The target is an IS110 family transposase from the Terrabacteria group. Its binding site is mostly helical and combines aliphatic and aromatic side chains with many charged ones, especially arginines.

Target sequence: MIDSVRTRLEILITTLDEDIATVEQEIASALEQDAAWAAAAARLATIKGLGTRTIAWVLTTTINFTLTLTPEAAANYAGLAPQLRQSGSSVRGRPRVGHGGNARLRRAVYMASLRAIQHNPVIKGFYSRLRAAGKPRKVALGAAARKLLRIAWAVATKDQDFDPDYALRLGSVAVAA

The starting design is a helical minibinder of 78 residues: GEEEFEALIADPNSLPSKLYKKLKAVDKAADEGGEMERESAETARFDGVDDVSDFISDFASDYLDDDDRALLEAVLRR

Co-folded model of the target and the binder:
């Protein structure tokens, strides 16, 4: 590869990353315009793996979860529900993440799951169990994304008196529900 | 669902509409900078994958078309 081309590409990427950080600050500021959205964002920020951009996508696409009244509805809306096979002639097709739903929410949660399998003990443990059971990495990541969204739903909608110490056990409560 | 979402962001002054516009701009910039490919490569290293290119190809197949995937692979080829 030509060294001058590589250097220019690296500079462009750095510039884009700086621009992204600037707009993310504007997004964080915009979330403060509404007390309910600000409160939901603050609760979601306690979930390791969820940064400002993911939180904003989750809240924006669900209109602060008013469009998705159950964790199952949120997963279906994102297109993260397991695909049910109904046709006998579909033997050749491989299992995929759901076809419908809001693609922006799906992408945001999936990108967050890439970080969460490294940094969120609940998601890391869930992913590791699926991998130990022989699931392909892509399937396990999709399942991790679904679980992360269900946790986000529970954190944002169920716990009005959230305790920071409770966040370390959030996955146990969300899973039980 | 998505039809309700589109109707709710139709008001350009609403909080959801303002957020949606900024978020789309960030996603576009992230795509142009190869963020998804970089995040996938970091995850592959964490997960102990020997061939990062195969991991990225598997990851991208559901979310990028063939032309976009080939471009990102060429940019980030190790």
């Amino acid at each position: 590869m030509i060294d001058s081309v590589r250097t220019r590409l690296e500079i462009l990427i750095t510039t884009l990353d700086e621009d992204i950080a600037t707009v993310e600050q504007e997004i964080a500021s915009a979330l403060e315009q509404d007390a309910a959205w600000a409160a939901a964002a603050a609760r979601l920020a306690t979930i390791k793996g969820l940064g400002t951009r993911t939180i904003a996508w989750v809240l924006t696409t669900t209109i602060n979860f008013t469009l998705t009244l159950t964790p199952e509805a949120a997963a279906n809306y994102a297109g993260l529900a397991p695909q049910l096979r109904q046709s006998g002639s579909s033997v050749r097709g491989r299992p995929r993440v759901g076809h419908g739903g809001n693609a922006r929410l799906r992408r945001a949660v999936y990108m967050a799951s890439l970080r969460a399998i490294q940094h969120n003990p609940v998601i890391k443990g869930f992913y590791s169990r699926l991998r130990a059971a022989g699931k392909p990495r892509k399937v396990a990541l999709g399942a991790a994304a679904r679980k992360l969204l269900r946790i986000a739903w529970a954190v944002a909608t169920k716990d009005q008196d959230f305790d920071p110490d409770y966040a370390l056990r959030l996955g146990s409560v969300a899973v039980a529900a | 669902g998505e039809e309700e979402f589109e109707a709710l962001i139709a008001d350009p002054n609403s909080l959801p509409s303002k957020l949606y516009k900024k978020l789309k701009a960030v996603d576009k910039a992230a795509d142009e900078g190869g963020e998804m490919e970089r995040e996938s490569a970091e995850t592959a290293r964490f997960d102990g994958v020997d061939d990062v290119s195969d991991f990225i190809s598997d990851f991208a197949s559901d979310y990028l078309d063939d032309d976009d995937r080939a471009l990102l692979e060429a940019v980030l080829r190790r």

All structures and outcomes here are computed predictions, and none has been checked by experiment. Each variant is built on the working design, the best one so far, and compared with it. Replacements always refer to binder positions.

## Variant 1: S40L

S40L, in the binder's third helix, ranks better. Serine only grazes target L114, whereas leucine packs against it. A larger nonpolar side chain probably covers this hydrophobic spot more fully, and the gain comes despite binder S61 and D62 losing contacts with target K138. S40L enters the working design.

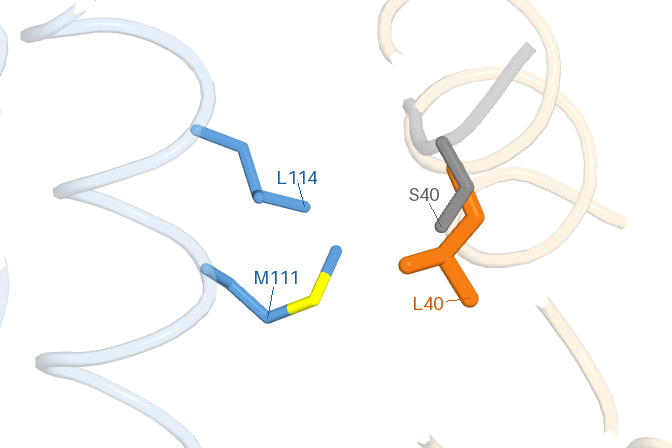
S40L, with the old side chain in gray, the new one in orange, and target M111 and L114 in blue. In every panel, a dashed line is a polar contact in that particular model; the text goes by what most predictions agree on, which may be fewer bonds.

## Variant 2: L19F, F46I, L64Y

With L19F, F46I and L64Y, predicted binding is greatly reduced. Binder L19, in helix 2, sits among target I27, A30, L31, W37 and T60. Phenylalanine loses W37 and T60, which suggests that its ring fits this hydrophobic patch poorly. Binder I46 still meets target Q118, and binder Y64 adds a hydrogen bond to the backbone of target R107. L19F is the likeliest cause, though it is not tested alone. None of the three is kept.

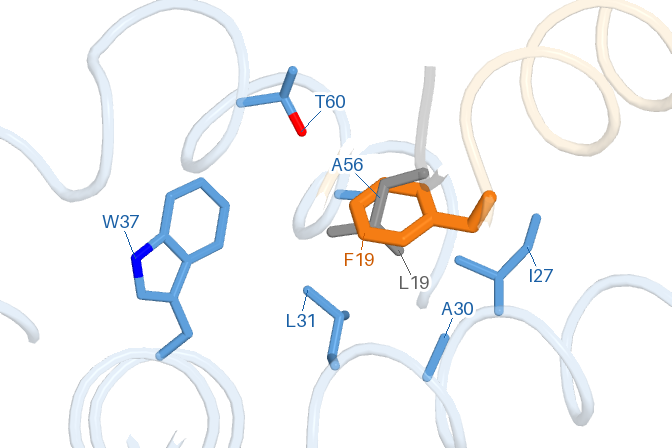
L19F among target I27, A30, L31, W37 and T60.

## Variant 3: E4D, L15Y, D65Y

The combination of E4D, L15Y and D65Y is inferior by the score and is dropped. In helix 1, the shorter D4 largely lets go of target L67. Binder Y15 keeps the leucine's contacts with target A30 and W37, reaches D34 and hydrogen-bonds to the A30 backbone. Loop position 65 has no lasting contact either way, but its binder neighbor L64 loses target R107. The losses may outweigh the tyrosine's additions.

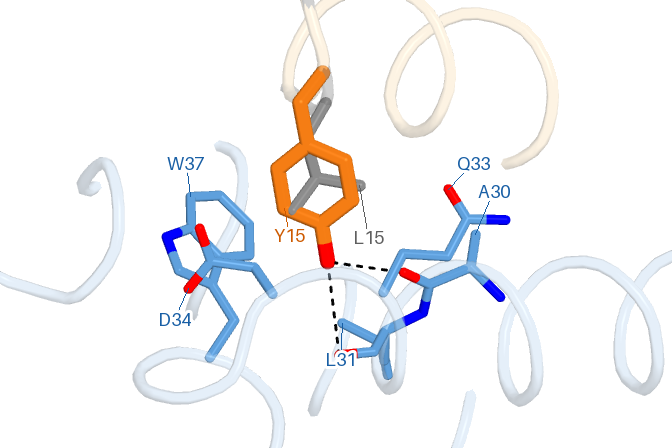
L15Y beside target A30, D34 and W37.

## Variant 4: V26Y, E42T, L64V

Together, V26Y, E42T and L64V rank worse. In helix 2, Y26 retains target I20, V23 and R53 and adds E24 and I27, while position 42 stays at the fringe of target Q118. In the loop, valine gives up the contact that L64 makes with target R107. That loss or the bulk of the tyrosine could be responsible. The working design stands.

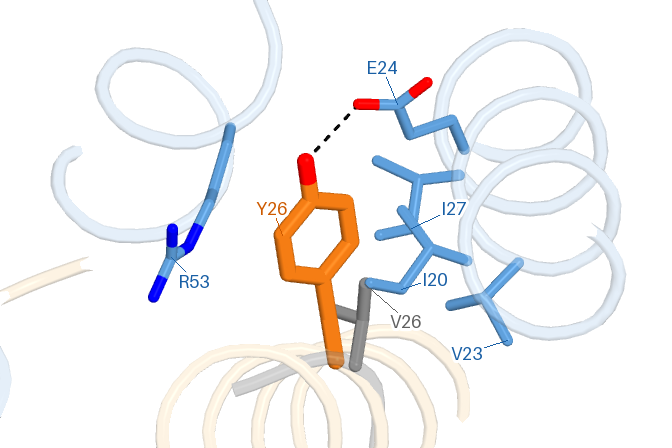
V26Y with target I20, V23, E24, I27 and R53.

## Variant 5: E39Q, E42T, F46Q

E39Q, E42T and F46Q, all in helix 3, leave predicted binding about the same and are not adopted. Binder Q39 stays against target M111 but, being neutral, loses the salt bridge to target R115. Binder T42 has no lasting contact, and Q46 meets target Q118 as phenylalanine does. Neither that salt bridge nor the ring appears essential.

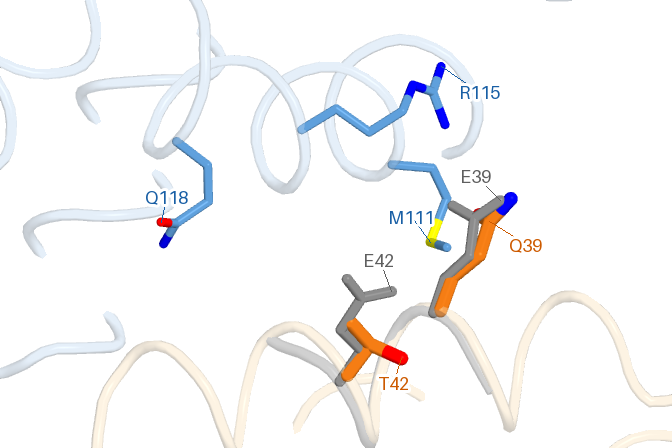
E39Q and E42T near target M111, R115 and Q118.

## Variant 6: E4Y, D47N, Y63D

E4Y, D47N and Y63D are predicted to destabilize the complex severely and are discarded. In helix 4, Y63 lies against target R106 and Y110, whereas aspartate makes only a backbone hydrogen bond to R106. Binder N47 keeps the hydrogen bond to target Y127 but loses the salt bridge and backbone hydrogen bond to R137. Binder Y4 still touches target L67. Losing the ring at 63 is a plausible cause, although D47N may contribute.

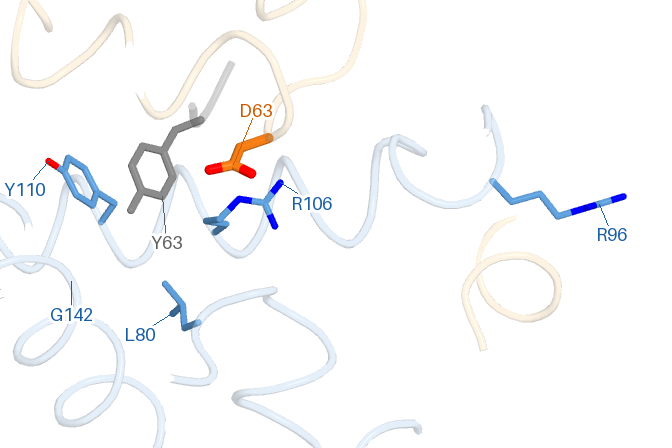
Y63D near target L80, R106 and Y110.

## Variant 7: K24Y, E32K, D47L

Predicted binding improves with K24Y, E32K and D47L. Binder K24, in helix 2, touches target W57 but puts a positive charge near target R104. Tyrosine removes that charge and rests against the arginine. In helix 3, L47 trades the aspartate's polar bonds for wider packing, adding target I117 and L141 to Y127 and R137, so this pocket seems to suit a hydrophobic residue. Binder K32 makes no lasting contact here. All three are carried forward.

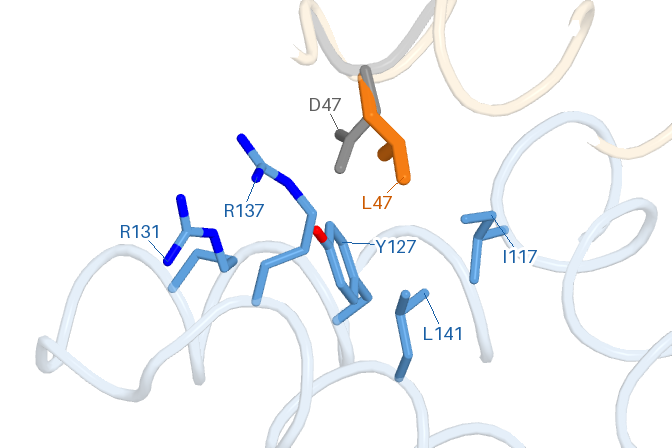
D47L among target I117, Y127, R137 and L141.

## Variant 8: Y24K

Y24K, which restores the lysine alone, ranks worse. It regains target W57 but again sits close to the like charge of target R104, whose salt bridge shifts from binder D65 to binder D27. This isolates a benefit of the tyrosine, probably relief of repulsion together with packing on the arginine. Binder Y24 stays.

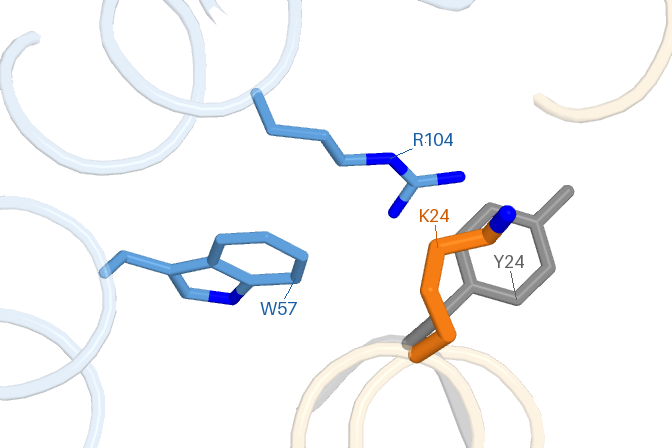
Y24K beside target W57 and R104.

## Variant 9: Y63L

On its own, Y63L reduces predicted binding. Leucine keeps target Y110 and picks up M111, but loses the tyrosine's packing with target L80 and R106 and its backbone hydrogen bond to R106. Hydrophobicity alone seems insufficient here, perhaps because a broad ring spans the surface better. The working design keeps Y63.

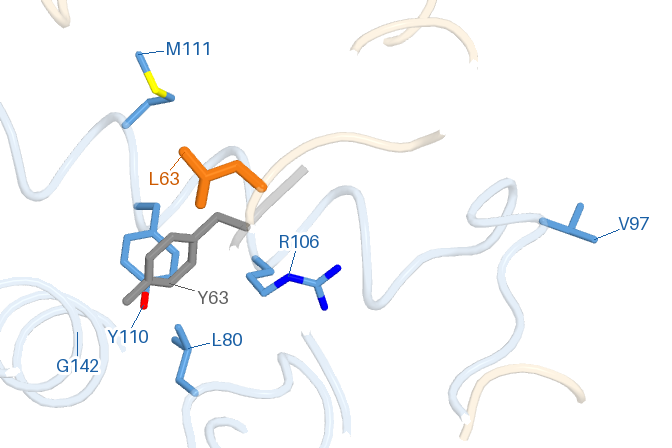
Y63L with target L80, R106, Y110 and M111.

## Variant 10: E2S, L8A, D31I

The variant carrying E2S, L8A and D31I is superior by the score. In helix 1, E2 skims target Y77, G101 and N102, while serine skims only Y77. Binder A8 touches target I63 just as leucine does. Binder I31 gives up a salt bridge with target R107, and binder D27 gains one with target R104. These contacts do not clearly explain the improvement. All three replacements join the working design.

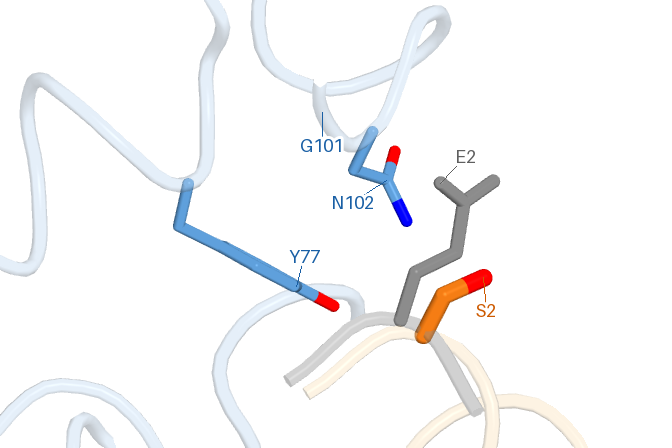
E2S near target Y77, G101 and N102.

## Variant 11: G1D, L19I, T43V

With G1D, L19I and T43V, the rank is essentially unchanged, and none is retained. Binder I19 loses target I27 and T60 but holds A30, L31 and W37. Since phenylalanine at this position loses W37, the tryptophan may be the more important partner. Binder V43 meets target L114 as the similarly shaped threonine does, and position 1 remains peripheral.

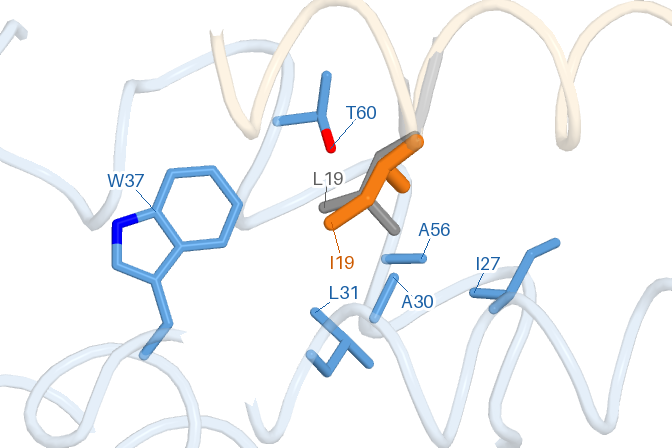
L19I among target I27, A30, L31, W37 and T60.

## Variant 12: L23T, I31Q, D58Y

L23T, I31Q and D58Y rank far worse and are set aside. In helix 2, T23 keeps target A56 and W57 but no longer reaches I27 or R53. In helix 4, Y58 exchanges a salt bridge with target K138 for a backbone hydrogen bond. Position 31 still only brushes target R107, while binder D27 and D68 lose their salt bridges to target R104. A hydroxyl in a nonpolar patch and the lost charge pairs could both be costly.

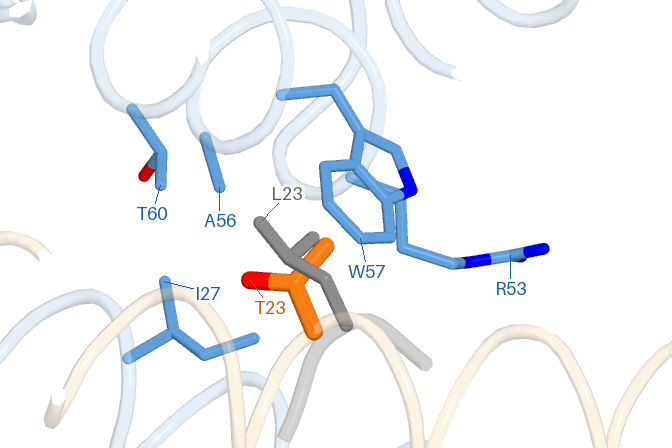
L23T with target I27, R53, A56 and W57.

## Variant 13: L47F

L47F makes no appreciable difference to predicted binding. Phenylalanine keeps the leucine's contacts with target I117, Y127 and L141 and adds R137, which binder V49 in turn loses. The pocket apparently accepts either hydrophobic residue, with no reward for extra size. Leucine remains in the working design.

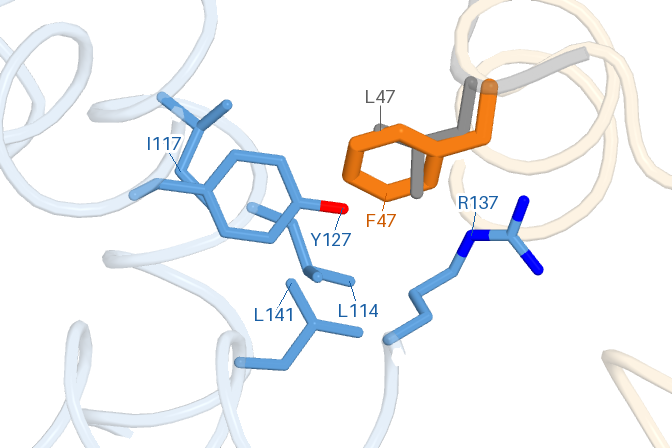
L47F among target I117, Y127, R137 and L141.

## Variant 14: L23A, G33S, E42R

L23A, G33S and E42R rank about level with the working design and are not taken up. Alanine at 23 retains only target W57, binder S33 settles against target L16, and binder R42 has no stable partner. Unless the other replacements compensate, much of the leucine's packing is dispensable. The drop in variant 12 therefore more likely reflects threonine's polarity or branching, or the accompanying replacements, than lost bulk.

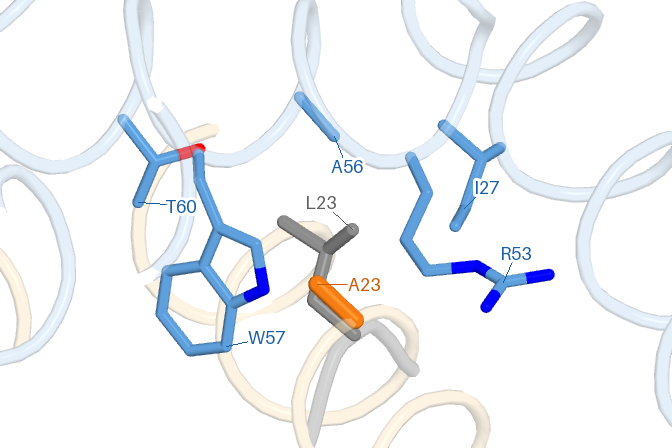
L23A with target I27, R53, A56 and W57.

## Variant 15: L19I, D27F, Y63F

Predicted binding is about unchanged by L19I, D27F and Y63F, so the working design stays. Binder I19 again holds target A30, L31 and W37. Binder F27 gives up a hydrogen bond to target W57 and a salt bridge to R104, lying against R107 instead, while binder Y20 picks up target R104. Binder F63 preserves the packing with target R106 and Y110 and adds R107, suggesting that the ring matters more than the hydroxyl.

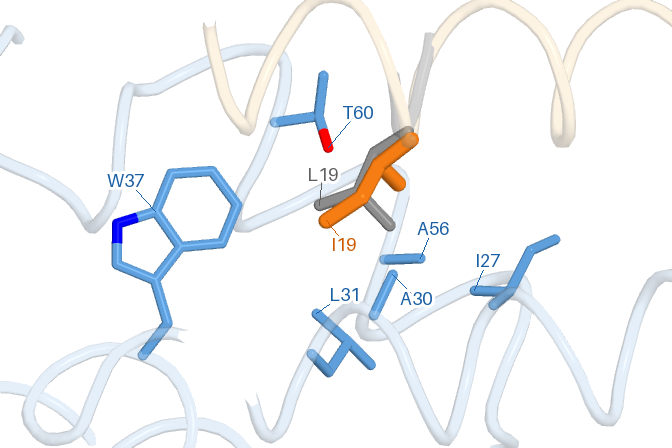
L19I beside target A30, L31 and W37.

## Variant 16: L15F, Y24L, L64M

L15F, Y24L and L64M are neither superior nor inferior by the score and are left out. Binder F15 adds target D34 to A30 and W37, while binder M64 loosens the contact with target R107. Binder L24 touches both target W57 and R104, consistent with the idea that this position mainly needs to pack without a positive charge.

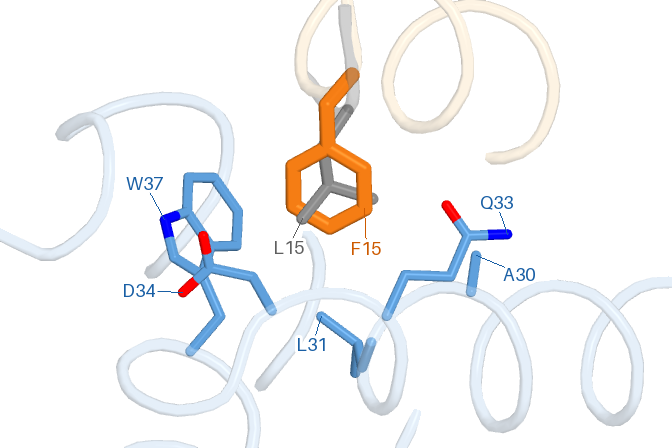
L15F beside target A30, D34 and W37.

## Variant 17: K32L, E35N, L64I

K32L, E35N and L64I are predicted to destabilize the complex. Binder E35, in helix 3, forms a salt bridge with target R53, but the shorter, neutral asparagine hardly reaches target D17 or R53. Binder L32 has less contact with target L16 than lysine does, and binder I64 keeps target R107. The lost salt bridge is a reasonable explanation, though it is not isolated. None of the three is kept.

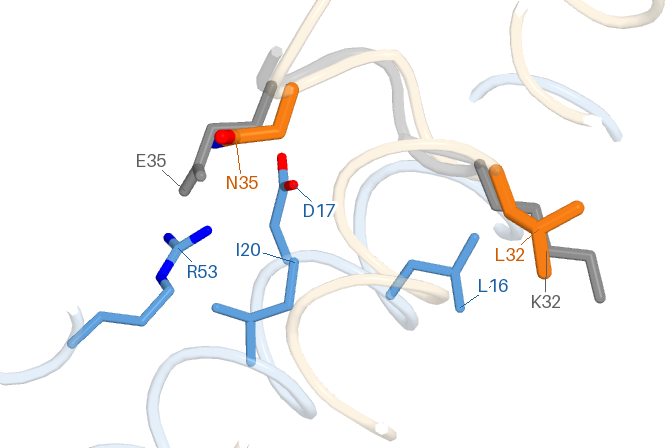
E35N and K32L near target L16, D17, I20 and R53.

## What the target wants from a binder

The best design overall is variant 10, which ranks far better than the start and has a confidently predicted interface. It carries E2S, L8A, K24Y, D31I, E32K, S40L and D47L.

Final sequence: GSEEFEAAIADPNSLPSKLYKKLYAVDKAAIKGGEMERELAETARFLGVDDVSDFISDFASDYLDDDDRALLEAVLRR

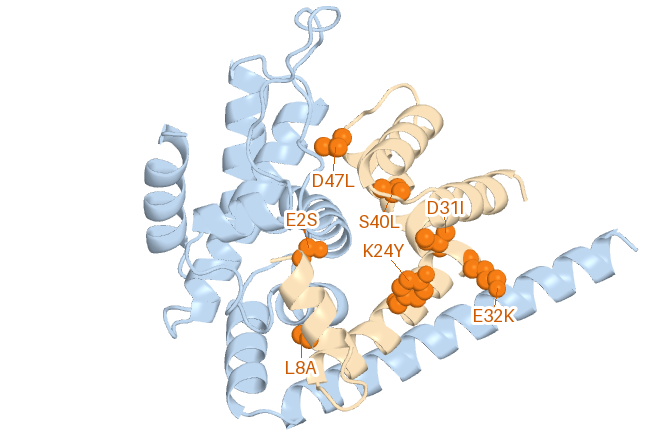
The final complex, with the target in pale blue, the binder in pale orange, and side chains that differ from the start as orange spheres.

On binder helix 2, the predictions favor an aliphatic residue at 19 that reaches target W37, and an uncharged tyrosine or leucine at 24 beside target R104. On helix 3, they favor leucine at 40 near target M111 and L114, and leucine or phenylalanine at 47 against target I117, Y127 and L141. On helix 4, they favor an aromatic ring at 63 across target R106 and Y110. Single replacements support the preferences at 24, 40 and 63, while the others rest largely on combined changes.

Acidic residues at binder 35 and 58, paired with target R53 and K138, appear worth keeping, as does binder L64 against target R107. The predictions disfavor lysine at 24 and loss of the ring at 63. With less certainty, they also argue against bulky rings at 19 or 26 and threonine at 23.